Target, restriction endonuclease subunit S from Helicobacter heilmannii (possibly a single domain): MEGLEHLPAGWGVKRLYDVAFQPKDRIRISHLTPKNYVGVDNLLQNGQGKREATFIPKGNAKTSGYAQNDILIGNIRPYLKKIWLADTEGGTNGDVVVLRVRNAGVVAPRFLYYVLRRDAFFDYMMRFIKGVKMPRGDKKAILNFKIPLPPLPEQHAIAA

Starting minibinder, 63 residues: QFVRYGLGLPEEDEEAYVERAEEELGEEGADRALRILASLSPRDDDERYLLFQHILSAVAAAQ

The site is mostly loops. The binder's first helix and the loop before it meet target residues 131 to 136 and D95, while its third helix reaches across to target V40, R77 and F55. All structures and binding effects here are computed, not measured.

## Mutant 1: position 10

Binder loop residue P10 rests against target K133. Is P10->G predicted to be bad news for binding?

Result: No, good news: predicted binding rises. Glycine makes no lasting contact, though binder E12 now reaches target K130. The contacts don't clearly explain the gain. This becomes the parent sequence.

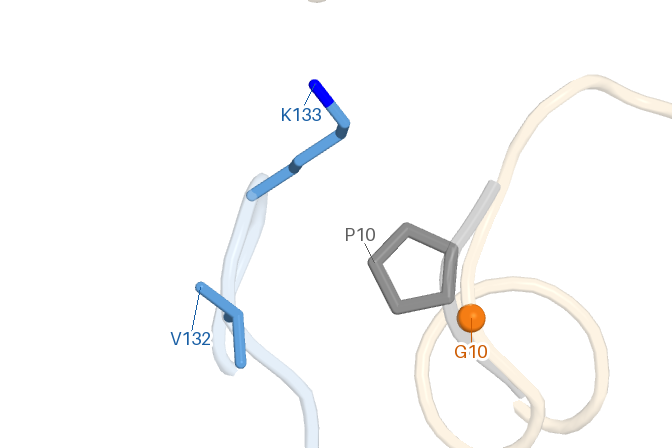
P10->G beside target V132 and K133, with the old side chain gray, the new one orange and target residues blue. In every panel, a dashed line is a polar contact in that particular model; the description keeps to bonds found in a majority of the models.

## Mutant 2: positions 23 and 46

Binder E23, in helix 1, grazes target G94 and K139, while D46, in helix 3, forms a salt bridge with target R77. Is E23->Q/D46->S expected to bind worse?

Result: Yes, far worse, with no reliable placement on the target. Losing the salt bridge is a plausible cause, but neither swap is tested alone.

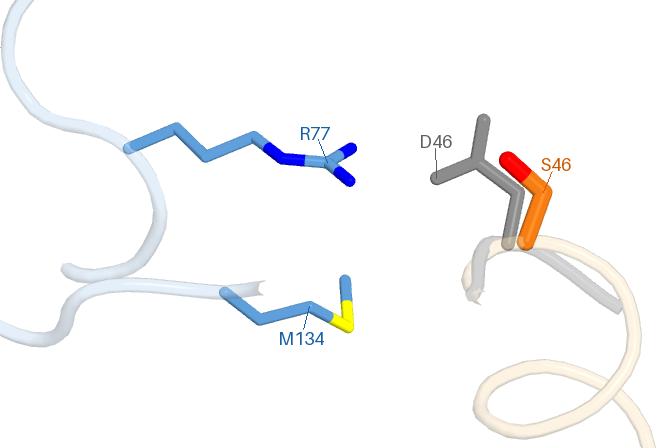
D46->S near target R77 and M134, overlaid on the parent's pose.

## Mutant 3: position 13

Binder D13, in helix 1, nestles against target residues 131 to 133 and hydrogen-bonds to the backbone of V132, K133 and M134. Would D13->E make modelled binding worse or better?

Result: Far worse, and no convincing complex emerges. The charge is unchanged, so the extra carbon probably pushes the carboxylate out of register with that backbone.

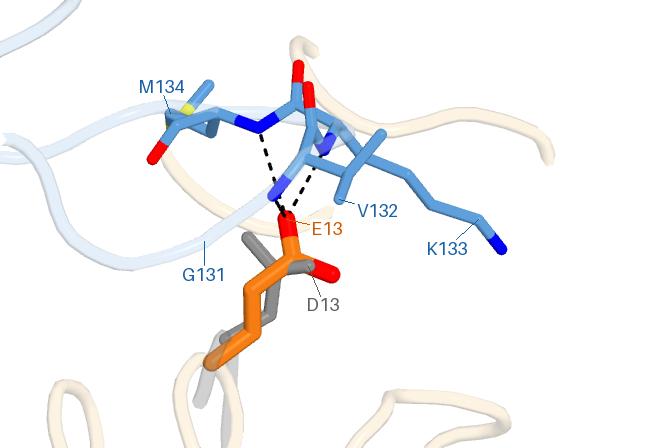
D13->E with target G131, V132, K133 and M134.

## Mutant 4: positions 16 and 50

Binder A16, in helix 1, touches target R136, and V50's predecessor L50, in helix 3, skims target F55. Is A16->Y/L50->V bad news for predicted binding?

Result: No, predicted binding improves. Y16 lies against target I76, D95, M134 and R136 and hydrogen-bonds to D95, while V50 only brushes target D41. Binder E12 and E15 also engage R136, and Y17 meets M134, although D45 and Y49 each lose a contact. Tyrosine's broad ring and hydroxyl likely suit this partly greasy, partly polar patch, but the credit belongs to the pair. Both swaps enter the parent sequence.

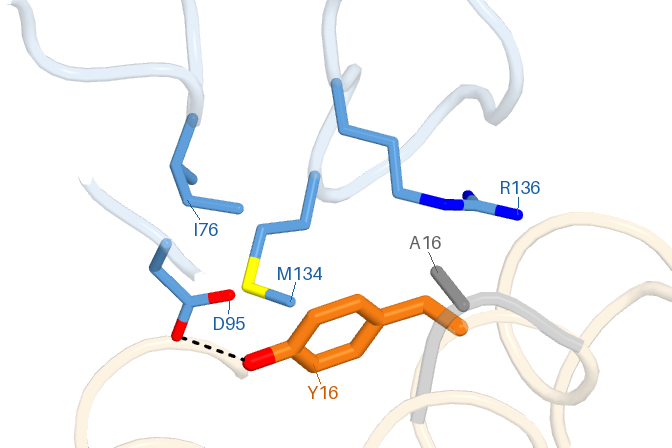
A16->Y among target I76, D95, M134 and R136.

## Mutant 5: position 54

Binder H54, in helix 3, leans on target F55. Is H54->Y expected to bind worse?

Result: No, about equally in the prediction. Tyrosine meets the same phenylalanine, so either ring seems to serve. The parent keeps H54.

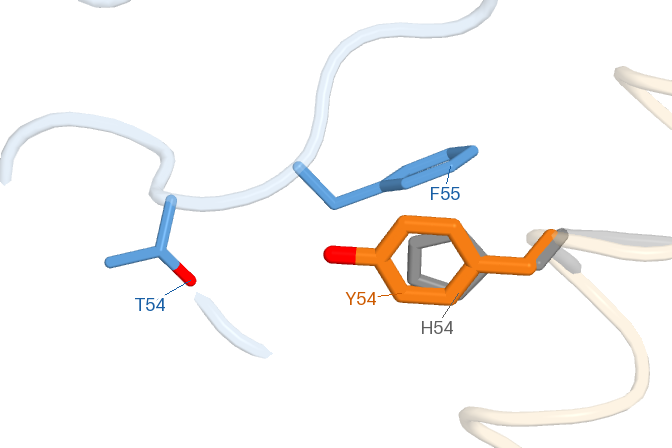
H54->Y beside target T54 and F55.

## Mutant 6: positions 15 and 46

Binder E15, in helix 1, forms a salt bridge with target R136, as D46 does with target R77. Would E15->P/D46->E weaken or strengthen predicted binding?

Result: It weakens greatly. Neither new residue holds a contact, and binder E12 loses its hydrogen bonds. Proline may distort the helix, and glutamate may be too long to pair with R77.

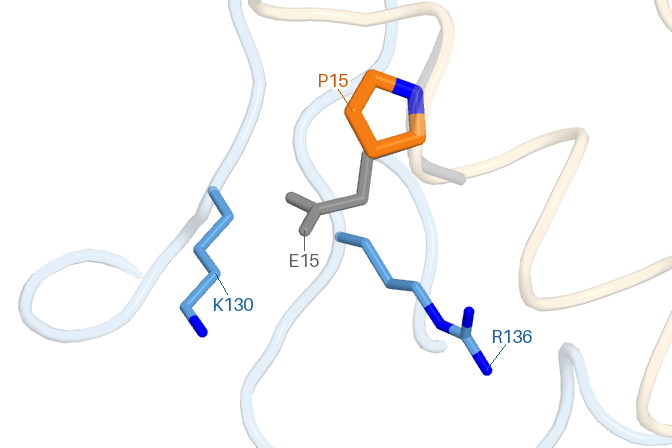
E15->P near target K130 and R136.

## Mutant 7: position 9

Binder loop residue L9 sits against target K133. Is L9->I predicted to hurt?

Result: Yes, predicted binding suffers. Isoleucine hardly reaches K133, perhaps because branching next to the backbone fits the lysine's carbon chain less well.

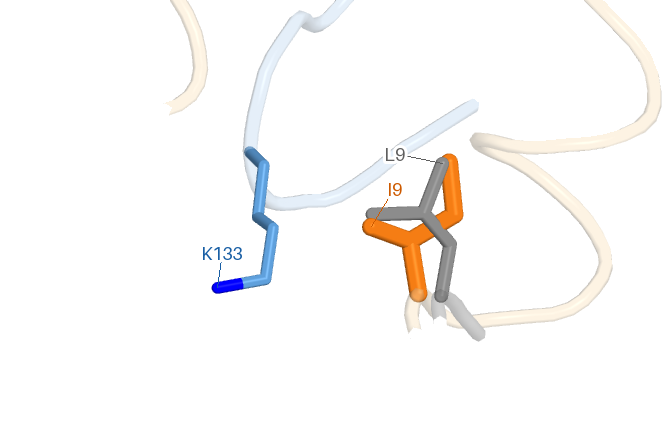
L9->I beside target K133.

## Mutant 8: position 12

Binder E12, in helix 1, contacts target K130, hydrogen-bonds to the G131 backbone and uses its own backbone to bond with R136. Is E12->Q expected to bind worse?

Result: No, the prediction is about level. Glutamine keeps all these interactions, suggesting that the negative charge is dispensable. The parent keeps E12.

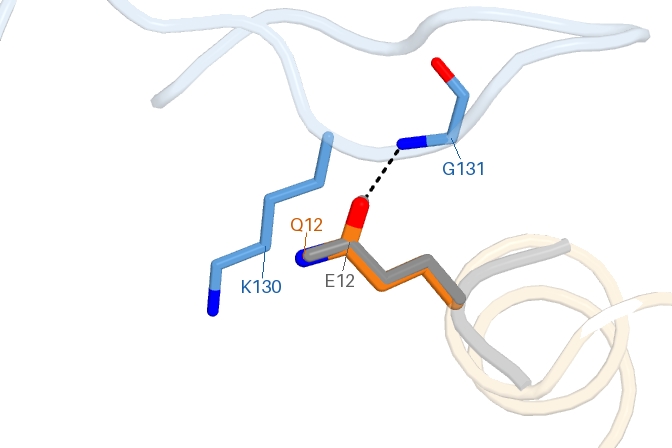
E12->Q with target K130 and G131.

## Mutant 9: positions 13 and 16

Binder D13 grips the backbone of target residues 132 to 134, and Y16 spans target I76, D95, M134 and R136. Would D13->L/Y16->D make modelled binding worse or better?

Result: Far worse. The binder shifts, leaving both new residues against target R136 and D16 in a salt bridge with target K130. That bridge apparently cannot replace the lost hydrogen bonds and aromatic surface.

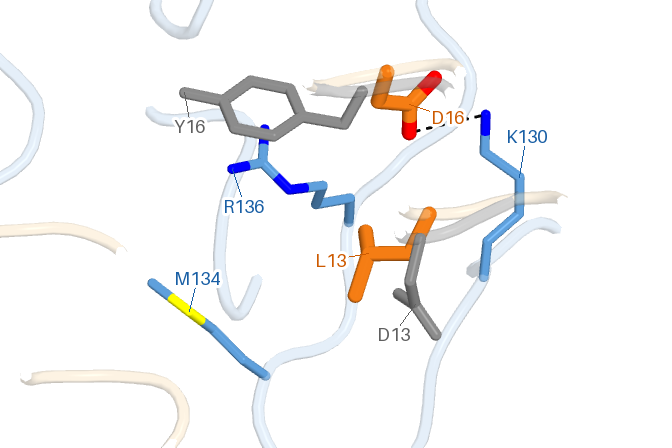
D13->L/Y16->D near target K130, M134 and R136, with the old binder overlaid on the new pose.

## Mutant 10: positions 12 and 61

Binder E12 meets target K130, G131 and R136, while A61, in helix 3, grazes target K58 and G59. Is E12->K/A61->L bad news for predicted binding?

Result: Yes, very bad, with no dependable pose. Lysine may be repelled by the target's positive loop, or leucine may crowd the far edge of the site.

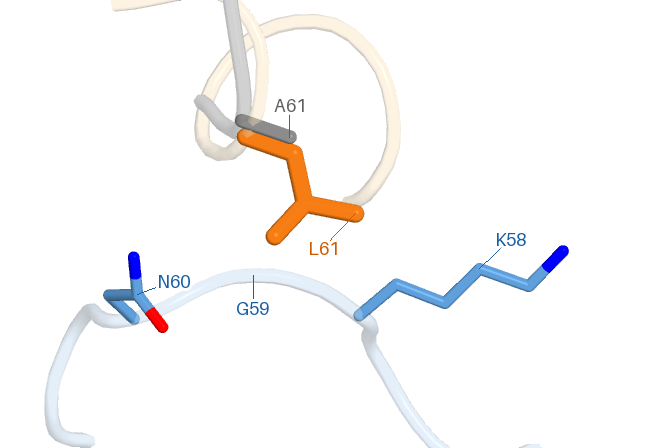
A61->L near target K58, G59 and N60, overlaid on the parent's pose.

## Mutant 11: positions 9 and 12

Binder L9 and E12 flank the same target loop, at K133 and at K130, G131 and R136 respectively. Is L9->H/E12->I expected to bind worse?

Result: Yes, much worse. The binder moves, with H9 brushing target R77 and I12 meeting target M134. Binder G6 and L7 find new contacts, but E15's salt bridge disappears. Together the swaps probably loosen the hold on the loop.

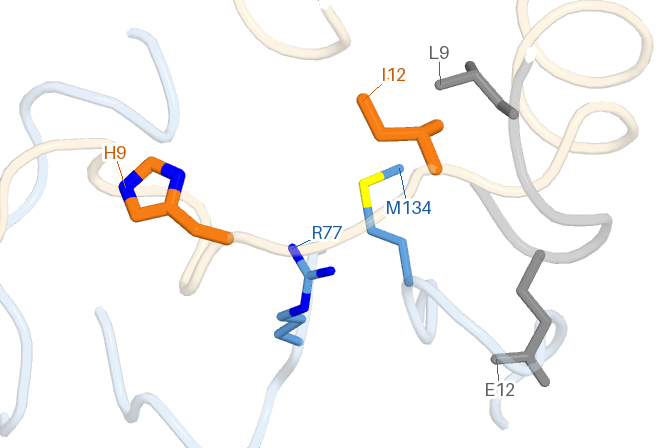
L9->H/E12->I near target R77 and M134, with the old binder overlaid on the new pose.

## Mutant 12: position 49

Binder Y49, in helix 3, fits against target V40, D41, D95 and M134 and hydrogen-bonds to D95. Would Y49->D lower or raise predicted affinity?

Result: It falls sharply, and no credible complex forms. Aspartate removes the ring and likely brings a negative charge too near two target aspartates.

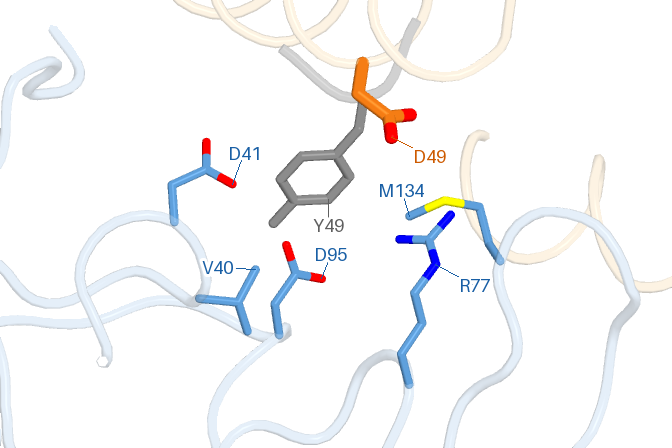
Y49->D among target V40, D41, R77, D95 and M134.

## Mutant 13: positions 24 and 49

Binder E24, in helix 1, skims target G94, and Y49 bonds to target D95 beside V40, D41 and M134. Is E24->K/Y49->M predicted to be bad news?

Result: Yes, predicted binding drops steeply, with no trustworthy placement. Methionine is greasy but lacks tyrosine's ring and hydroxyl, which may matter, though the charge reversal at 24 could contribute.

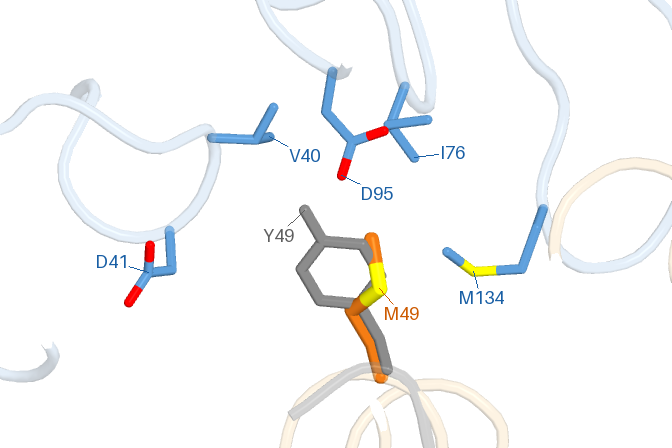
Y49->M among target V40, D41, I76, D95 and M134.

## Mutant 14: position 20

Binder R20, in helix 1, lies along target G94 and forms a salt bridge with D95. Is R20->V expected to bind worse?

Result: Yes, worse. Valine scarcely reaches D95, and binder Y16 and Y17 lose touch with target M134. The position probably needs arginine's reach and charge.

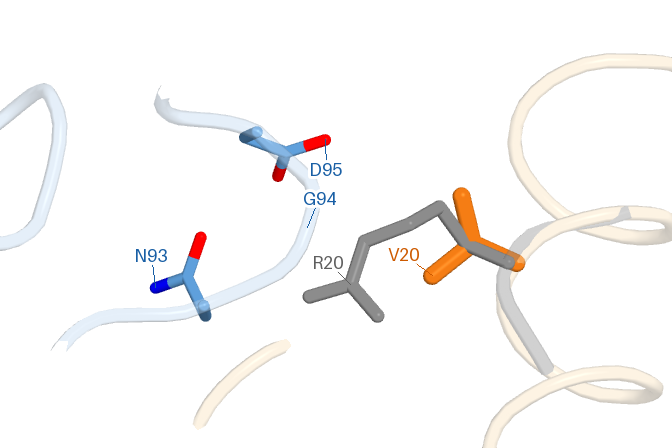
R20->V beside target N93, G94 and D95.

## Mutant 15: positions 10 and 51

Neither binder G10, in the loop, nor L51, in helix 3, holds a lasting target contact. Would G10->P/L51->A make modelled binding worse or better?

Result: Better. The restored proline meets target K133, binder D45 forms a salt bridge with that lysine, and D13 regains contact with target V132. A51 stays clear of the target. Since removing proline helped earlier, its value may depend on context, or the alanine may be responsible. Both swaps enter the parent sequence.

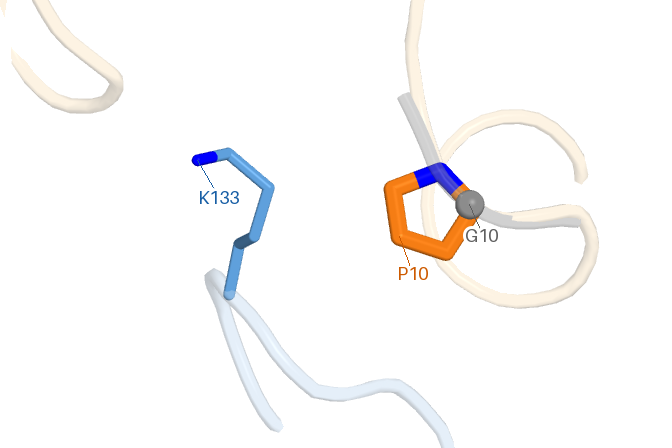
G10->P beside target K133.

## Mutant 16: position 13

Binder D13 still hydrogen-bonds to the backbone of target V132, K133 and M134. Is D13->N bad news for predicted binding?

Result: Yes, predicted binding suffers badly. Of those bonds, only the one to V132 survives, and binder L9, P10 and D45 slip off K133. Asparagine matches the size but replaces an accepting oxygen with a donor, probably a poor match for backbone NH groups.

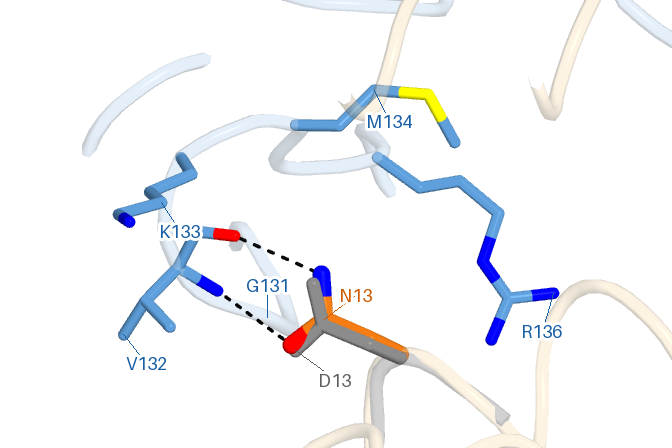
D13->N with target G131, V132, K133, M134 and R136.

## Mutant 17: positions 12 and 20

Binder E12 engages target K130, G131 and R136, while R20 pairs with target D95. Is E12->K/R20->Q expected to bind worse?

Result: Yes, far worse. K12 retains only its backbone bond to R136, Q20 hardly touches D95, and binder D45 loses its salt bridge. Charge repulsion at 12 and lost attraction at 20 could both contribute.

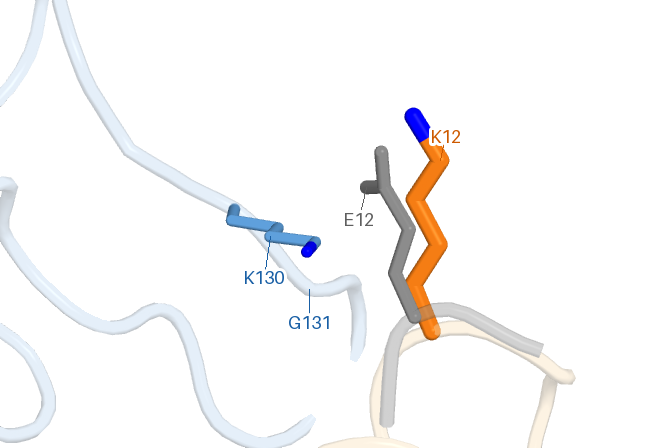
E12->K near target K130 and G131.

## What the target wants

The best design is mutant 15, which differs from the start by A16->Y/L50->V/L51->A and is predicted to bind far better, with a confidently modelled interface.

Final sequence: QFVRYGLGLPEEDEEYYVERAEEELGEEGADRALRILASLSPRDDDERYVAFQHILSAVAAAQ

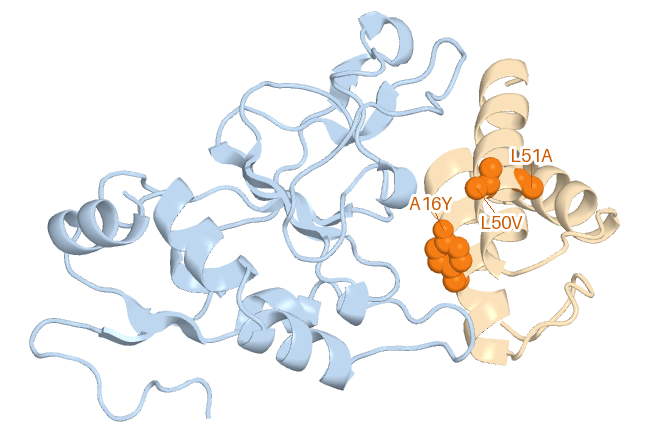
The final complex, with the target pale blue, the binder pale orange and side chains changed from the start as orange spheres.

The predictions favor aspartate at binder position 13, where both length and charge seem necessary to hold the target's 132 to 134 backbone. Around target D95, they favor tyrosines at 16 and 49, which also cover M134, and arginine at 20 for a salt bridge. Leucine at 9 suits target K133. Position 12 accepts glutamate or glutamine, and 54 accepts histidine or tyrosine against target F55.

Evidence from paired swaps is less direct, but it favors keeping E15 and D46 opposite the target's arginines and avoiding lysine or isoleucine at 12 and proline at 15. Above all, the predictions argue against stripping the ring from 49, shortening R20 or making even a conservative swap at D13.